# Changing a minibinder against Spiroplasma holo-[acyl-carrier-protein] synthase

The target is holo-[acyl-carrier-protein] synthase from Spiroplasma.

Target sequence: MIKNVGIDIVKNNRITASPEFVKKLLSPVEYEYYSKISNLNRQIEYLAGRWAAKEAIIKAINHERIVLNEISITLSDNKIIVVDGVPLQRNEQLNVSISHEQEYSVAVAILSENN

Starting binder sequence: VTEDEALEAIFRALPDAYRRKPMPEPGFVLIALTGALAAIEIIPNPTEEQQRQILKRAADEARRRHAELKREQ

The predicted pose of the binder on its target:
Amino acid sequence: MIKNVGIDIVKNNRITASPEFVKKLLSPVEYEYYSKISNLNRQIEYLAGRWAAKEAIIKAINHERIVLNEISITLSDNKIIVVDGVPLQRNEQLNVSISHEQEYSVAVAILSENN
Amino acid sequence: VTEDEALEAIFRALPDAYRRKPMPEPGFVLIALTGALAAIEIIPNPTEEQQRQILKRAADEARRRHAELKREQ
């Protein structure tokens, strides 16, 4: 049963990768990955994608107190997006997808419930 | 979760996303496809053909819904 869907869109050119912004947005695991990205456009794309995804998650969960840098979005061995640091009930599942094009990063988060 | 349930939930959320940040059709289709990719992971054991069909349905419906939303403006 699908409980909610969150959607967010971030224009890539809105990103200024200041240390303050990056620290507020990224978890430690995400920051470690980010710090190894050498291409500026890829850095901006990564930040925009993470921002869009975390905003989509907040909308899908509809919870008052979610801290962006406490959410960790990583990839599993199967290239499936894994989300940690989100308050889910034991029977809830969250699935997230992120897409990029030249101007935008887009994310969709689907909150579902297993019976 | 069925394919129909997942697509219905995605398309229920799309109008608000469009109204908040209107965008051209290719961007709207991208949102729908992004949602369909997340939905495919929820559907139990979909074949490659089923995955292609889900994405095609998402893109086709997104084009129709974009046209409707654009006319509302």
């Amino acid at each position: 049963m699908i409980k909610n869907v969150g959607i967010d869109i971030v224009k890539n050119n809105r990103i200024t990768a200041s240390p303050e912004f990056v620290k507020k947005l990224l978890s430690p695991v995400e920051y470690e990955y980010y710090s190894k990205i050498s291409n500026l456009n890829r850095q901006i794309e990564y930040l925009a994608g993470r921002w869009a995804a975390k905003e989509a998650i907040i909308k899908a969960i509809n919870h008052e107190r979610i801290v962006l840098n406490e959410i960790s979005i990583t990839l599993s061995d199967n290239k499936i997006i894994v989300v940690d640091g989100v308050p889910l009930q034991r029977n809830e599942q969250l699935n997230v997808s992120i897409s990029h094009e030249q101007e935008y990063s887009v994310a969709v988060a689907i909150l579902s419930e297993n019976n | 979760v069925t394919e129909d349930e997942a697509l219905e939930a995605i398309f229920r959320a799309l109008p608000d996303a469009y109204r908040r940040k209107p965008m051209p059709e290719p961007g709207f289709v991208l949102i729908a496809l992004t949602g369909a990719l997340a939905a495919i992971e929820i559907i139990p054991n979909p074949t490659e053909e089923q995955q292609r069909q889900i994405l095609k349905r998402a893109a086709d419906e997104a084009r129709r819904r974009h046209a409707e939303l654009k006319r509302e403006q």

Every structure and binding effect described here is a computed prediction, and none is measured.

## K to R at position 56

Q: The starting binder is our first template, the design a mutant is made from and compared with. Its K56, in helix 3, has no lasting contact with the target. Is K to R at position 56 tolerated without loss of affinity?

A: Yes, and predicted affinity even improves. Arginine keeps the positive charge and also finds no lasting partner on the target, so the contacts do not explain the gain. This mutant becomes the template.

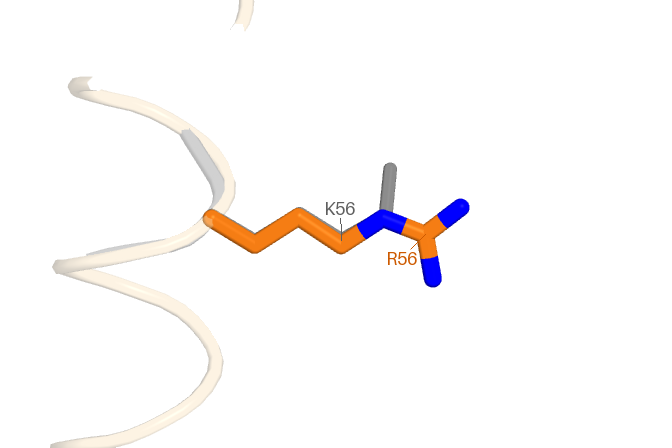
K to R at position 56, with the old side chain gray and the new one orange; target residues, otherwise blue, are too distant to appear. In every panel, a dashed line is a polar contact in that particular model; the description keeps to bonds found in a majority of the models.

## P to V at position 15 and G to I at position 27

Q: Binder P15, in helix 1, has no regular target partner, while G27, in helix 2, hydrogen-bonds through its backbone to target Y104. Hypothetically, would valine at 15 and isoleucine at 27 make binding worse or better?

A: Better, the prediction says. V15 stays out of the interface, but I27 lies against target E101 and Y104. Binder A17 loses target I7, binder K21 loses its hydrogen bond to the backbone of target I9, and binder R20 is no longer near the like charge of target K59. Burying surface that glycine leaves open plausibly helps, as might removing a helical proline, but neither change is isolated. Both enter the template.

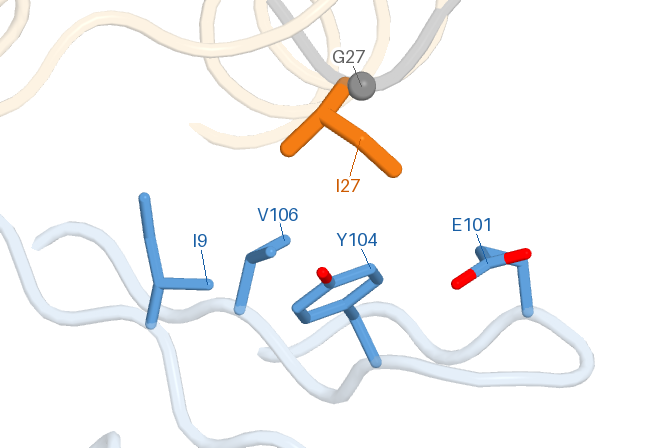
G to I at position 27, with target I9, E101, Y104 and V106.

## V to G at position 1 and I to Y at position 42

Q: The binder's terminal V1 rests on target M1 and I2, and its I42, in helix 2, on target N95 and I110. Do glycine at 1 and tyrosine at 42 compromise binding relative to the template?

A: No, predicted binding roughly matches it. G1 lets go of the target. Y42 keeps the old partners, reaches target I2 and S112, and hydrogen-bonds to the latter. Gains may offset losses, or neither may matter much. The template stays.

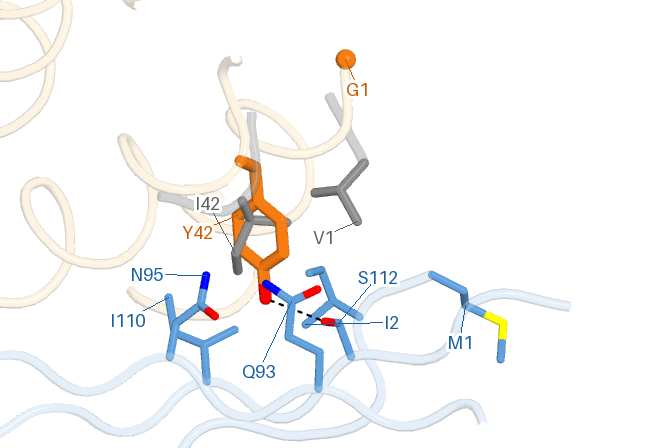
V to G at position 1 and I to Y at position 42, with target M1, I2, N95, I110 and S112.

## V to N at position 1 and E to W at position 5

Q: Binder V1 contacts target M1 and I2, while binder E5, in helix 1, only grazes that I2. How would you rate asparagine at 1 with tryptophan at 5?

A: Most likely neutral for predicted binding. N1 disengages, and W5, for all its bulk, still only grazes target I2. The terminal valine's contacts appear dispensable. Neither change is kept.

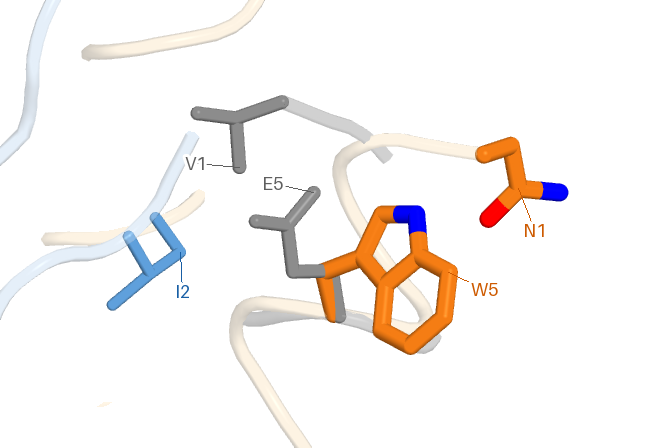
V to N at position 1 and E to W at position 5 near target I2, with the old binder laid onto the new pose.

## A to K at position 13

Q: Binder A13, in helix 1, sits against target V5 and I7. Would a mutant with lysine here be a stronger or a weaker candidate?

A: Weaker, it seems from the prediction. K13 keeps both contacts and adds a hydrogen bond to target N4, but binder L14 loses target I7. A long, charged side chain probably fits this hydrophobic strand surface too poorly for a hydrogen bond to compensate. The template keeps alanine.

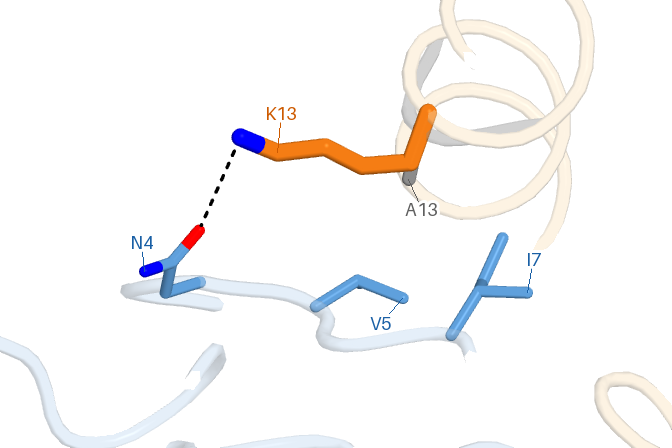
A to K at position 13, with target N4, V5 and I7.

## I to V at position 27

Q: Binder I27 leans on target E101 and Y104. Is the effect of shortening it to valine positive, negative or null?

A: Essentially null for predicted affinity. V27 gives up target E101 but holds Y104, suggesting that the aromatic neighbor is the more useful partner for a hydrophobic side chain. Isoleucine stays.

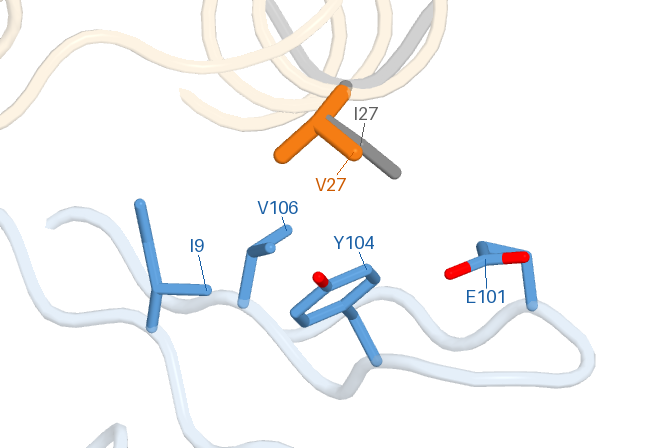
I to V at position 27, with target I9, E101, Y104 and V106.

## I to A at position 31

Q: Binder I31, in helix 2, nestles among the hydrophobic target residues I7, I9 and V106. Is alanine tolerated here without loss of affinity?

A: Yes, with predicted affinity about unchanged. A31 merely brushes target I9, V106 and V108, but binder I27 now reaches target I9 and may make up some of the lost packing. The template keeps I31.

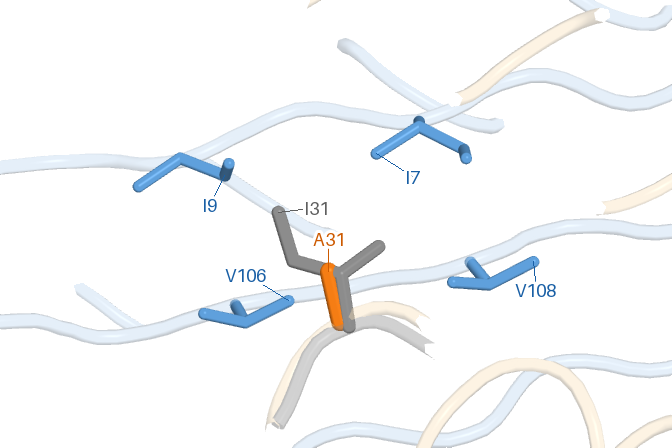
I to A at position 31, with target I7, I9, V106 and V108.

## I to Y at position 42

Q: Binder I42 meets target N95 and I110. Hypothetically, would tyrosine here, now on its own, make binding worse or better?

A: Neither, as modelled. Y42 lies against target N95, I110 and S112 and hydrogen-bonds to N95 and S112, while binder L14 loses target I7. Polar groups must shed water to pair up, which may be why the new bonds bring no net gain. The change is not adopted.

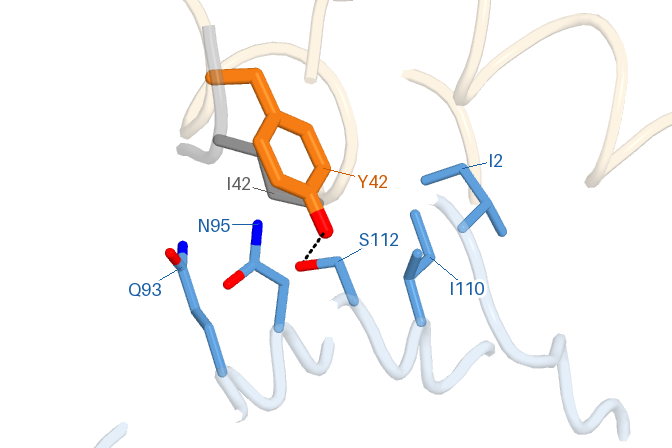
I to Y at position 42, with target I2, Q93, N95, I110 and S112.

## R to K at position 64

Q: Binder R64, in helix 3, makes no sustained contact with the target. Does lysine here compromise binding relative to the template?

A: No, the two are predicted to bind about equally. K64 also stays off the target and preserves the charge, so the interface probably senses little difference. The template is unchanged.

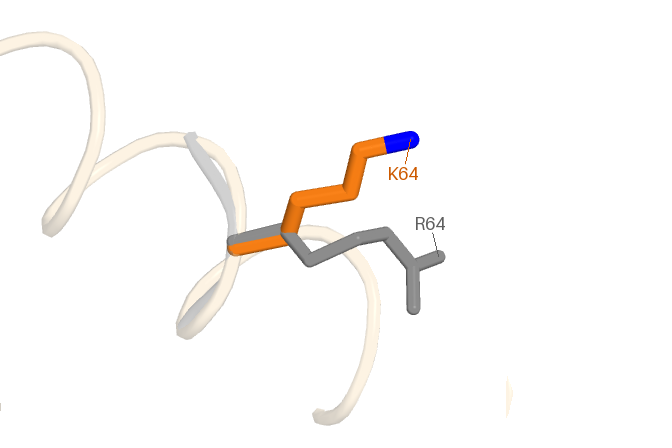
R to K at position 64, with no target residue near enough to draw.

## L to S at position 37

Q: Binder L37, in helix 2, only skims target S97. How would you rate serine as its replacement?

A: Very harmful, most likely: predicted binding is far worse. The mutant cannot be placed reliably on the target, so there are no new contacts to interpret. Leucine may support the helix or the binder's own packing in a way that small, polar serine cannot. Leucine stays.

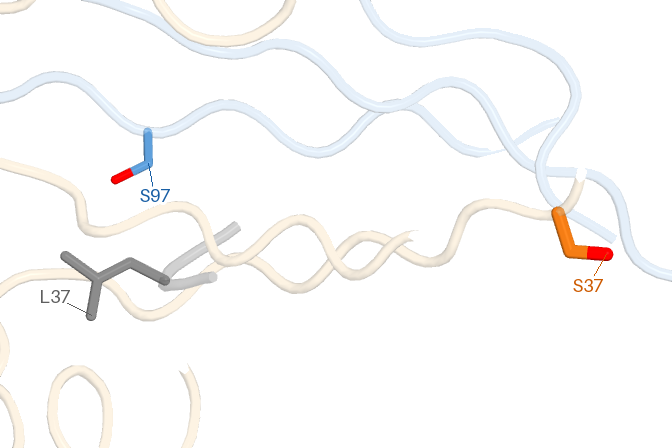
L to S at position 37 near target S97, with the mutant laid onto the template's pose.

## A to K at position 13 and E to V at position 41

Q: Binder A13 contacts target V5 and I7, and binder E41, in helix 2, lightly meets target I80, Q93 and N95. Would lysine at 13 with valine at 41 make a stronger or a weaker candidate?

A: Much weaker, by prediction. K13 again hydrogen-bonds to target N4, and V41 settles against target N95. The loss exceeds that from K13 alone, which implicates V41, at least in this pairing. Valine favors helices less than glutamate does and may suit the partly polar surroundings poorly. Both changes are dropped.

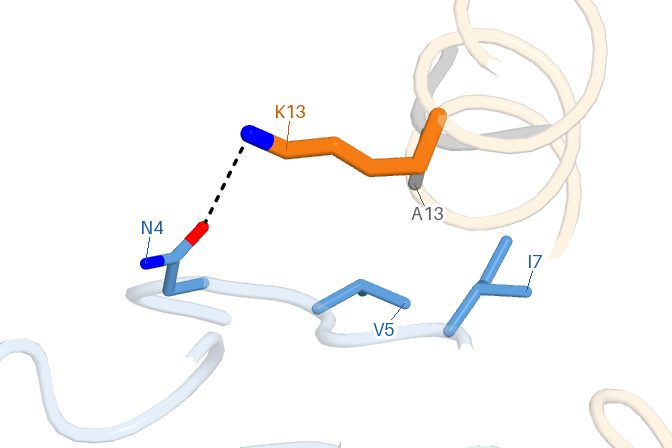
A to K at position 13 in this double mutant, with target N4, V5 and I7.

## A to G at position 6 and A to F at position 13

Q: In binder helix 1, A6 just reaches target I2, and A13 rests on target V5 and I7. Is the effect of glycine at 6 with phenylalanine at 13 positive, negative or null?

A: Strongly negative for predicted affinity. G6 remains marginal, and F13 contacts target N4 and V5 but loses I7. Contacts with target M1, E101 and V96 are also lost elsewhere. The ring may be too bulky, and glycine may loosen the helix; this mutant cannot separate the two. Neither is kept.

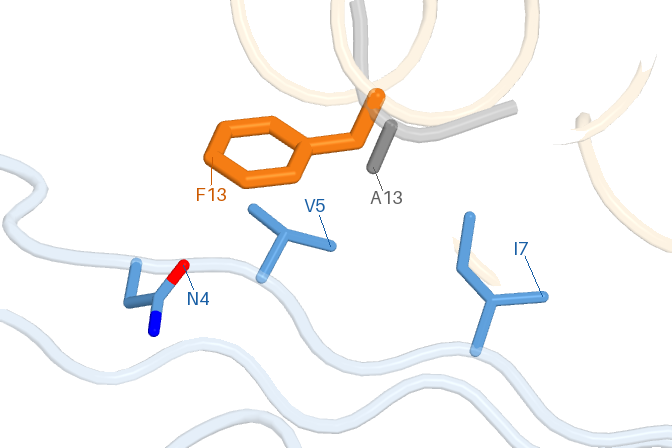
A to F at position 13, with target N4, V5 and I7.

## I to M at position 27 and I to L at position 31

Q: Binder I27 touches target E101 and Y104, and binder I31 touches target I7, I9 and V106. Are methionine at 27 and leucine at 31 tolerated without loss of affinity?

A: Yes, computed affinity holds about level. M27 keeps target Y104 and trades E101 for I9 and V106, while L31 retains the old partners. This patch seems to accept hydrophobic side chains of several shapes. The template keeps its isoleucines.

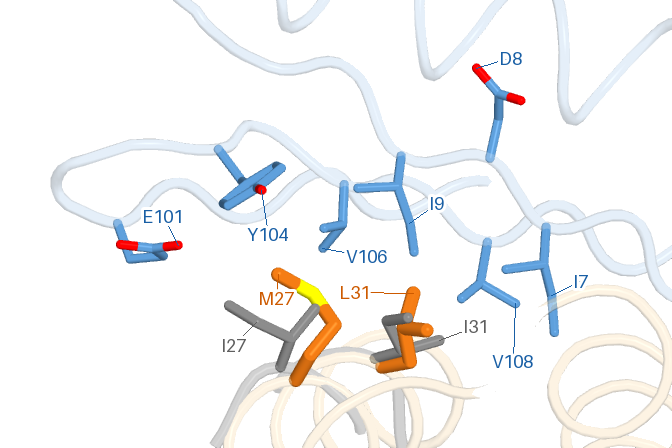
I to M at position 27 and I to L at position 31, with target I7, I9, E101, Y104 and V106.

## P to S at position 24 and L to R at position 37

Q: Binder P24, in a loop, has no lasting target partner, and L37 only skims target S97. Hypothetically, would serine at 24 and arginine at 37 make binding worse or better?

A: Neither better nor worse, as predicted. S24 stays clear of the target, while R37 hydrogen-bonds to target S99. Arginine's long stem may stand in for leucine as its tip reaches the polar surface. Neither change is carried forward.

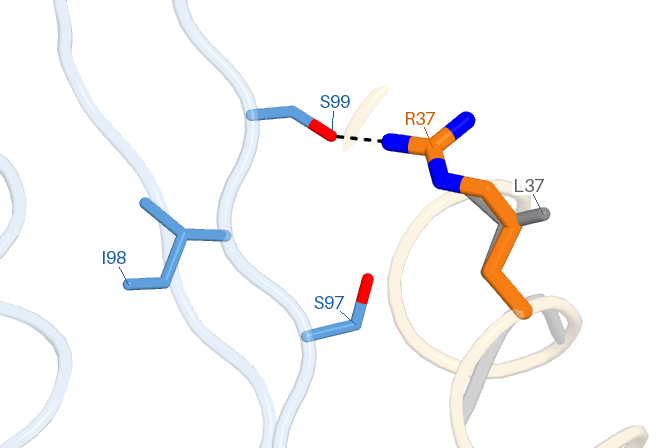
L to R at position 37 in this double mutant, with target S97, I98 and S99.

## L to R at position 37

Q: Now only binder L37, with its glancing contact to target S97, becomes arginine. Does that compromise binding relative to the template?

A: No, predicted binding is comparable. R37 again hydrogen-bonds to target S99, and needs no help from the loop change. Set beside the serine result, this suggests that position 37 needs length or helix preference more than strict hydrophobicity. The template stands.

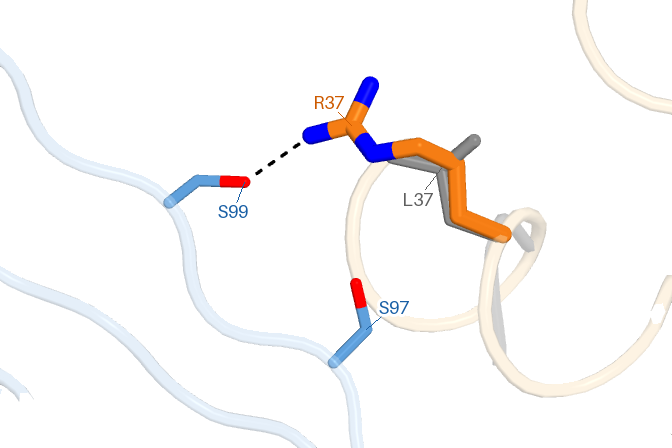
L to R at position 37, with target S97 and S99.

## A to S at position 9

Q: Binder A9, in helix 1, lies against target I2. How would you rate serine in its place?

A: Neutral, most likely, for predicted binding. S9 keeps the same contact, and is probably small enough to fit where alanine does despite its hydroxyl group. Alanine remains.

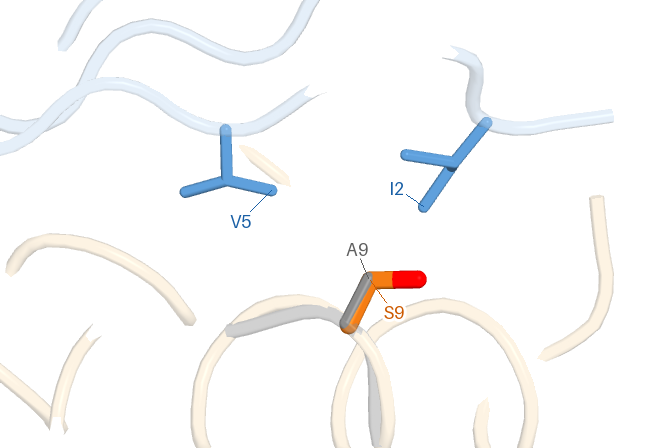
A to S at position 9, with target I2 and V5.

## E to Q at position 5 and A to V at position 6

Q: Binder E5 and A6, in helix 1, both make only faint contact with target I2. Would glutamine at 5 with valine at 6 give a stronger or a weaker candidate?

A: Neither; it seems equivalent in the prediction. Q5 stays peripheral, while V6 presses against target I2 and binder A38 loses target V96. Contact may simply be redistributed. The template does not change.

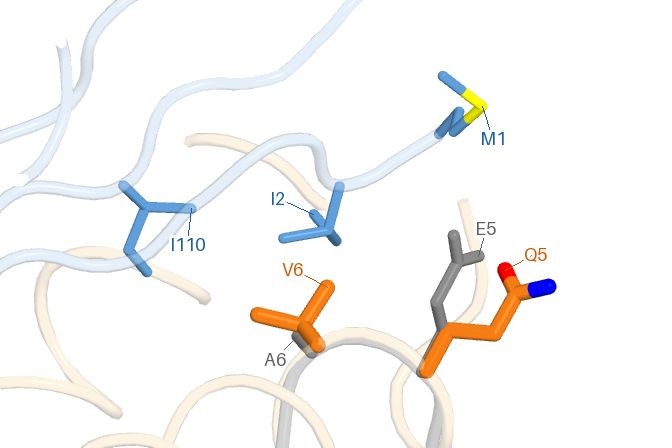
E to Q at position 5 and A to V at position 6, with target M1, I2 and I110.

## A to L at position 6

Q: Binder A6 scarcely reaches target I2. Is the effect of lengthening it to leucine positive, negative or null?

A: About null for computed affinity. L6 spans target I2 and I110, but binder A38 again loses target V96. As with valine, filling this hydrophobic space may shift the binder slightly without improving the overall fit. Alanine is retained.

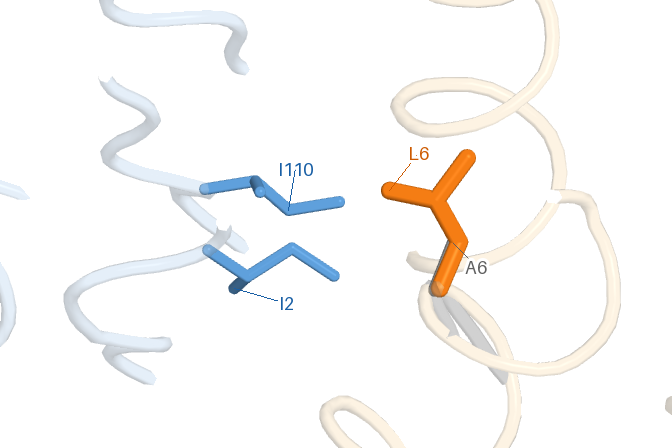
A to L at position 6, with target I2 and I110.

## I to A at position 31 and T to A at position 34

Q: In binder helix 2, I31 contacts target I7, I9 and V106. Binder T34 fits against target S97, I98, S99, V106, A107 and V108, and hydrogen-bonds to S99. Is alanine at both positions tolerated without loss of affinity?

A: No, predicted affinity falls. A31 makes only light contacts, and A34 has a backbone hydrogen bond to target S97 but loses the packing and the bond to S99. Since A31 alone is tolerated, the loss points to threonine's removal, though the two truncations may compound each other. Neither is kept.

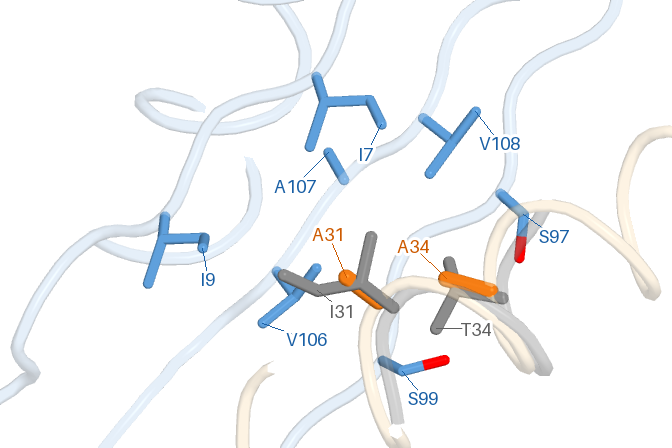
I to A at position 31 and T to A at position 34, with target I7, I9, S97, S99, V106, A107 and V108.

## The final design and what this target wants

The best design carries P to V at position 15, G to I at position 27 and K to R at position 56. It is predicted to bind far better than the start, and its interface is modelled with confidence.

Final binder sequence: VTEDEALEAIFRALVDAYRRKPMPEPIFVLIALTGALAAIEIIPNPTEEQQRQILRRAADEARRRHAELKREQ

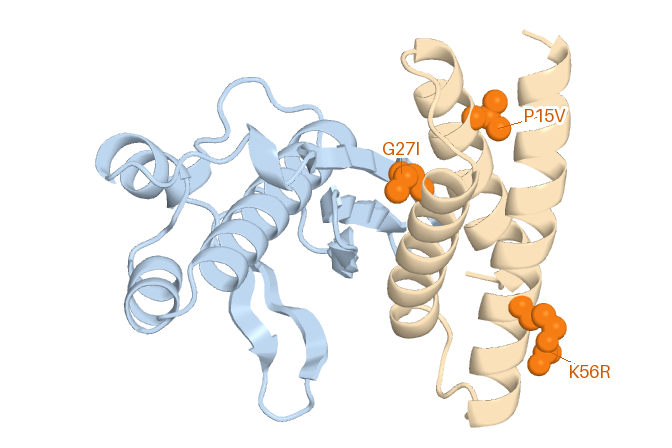
The final complex, with the target pale blue, the binder pale orange and the side chains that differ from the start as orange spheres.

The predictions favor two binder helices laid across the target's largely hydrophobic strands. On helix 2, they favor threonine at 34, which combines close packing with a hydrogen bond to target S99, and a hydrophobic side chain at 27 against target Y104, whether isoleucine, valine or methionine. Binder L30, I31, A38 and I42 complete that face, although 31 accepts alanine or leucine and 42 accepts tyrosine. Position 37 appears to need a long, helix-friendly residue such as leucine or arginine.

On helix 1, the predictions favor keeping a small alanine at 13 against target V5 and I7, flanked by binder I10 and L14, with alanine or serine at 9. Extra contacts from positions 6 and 42 bring no predicted gain.

They argue against lysine at 13, especially with valine at 41, against serine at 37, against phenylalanine at 13 paired with glycine at 6, and against trimming both 31 and 34 to alanine.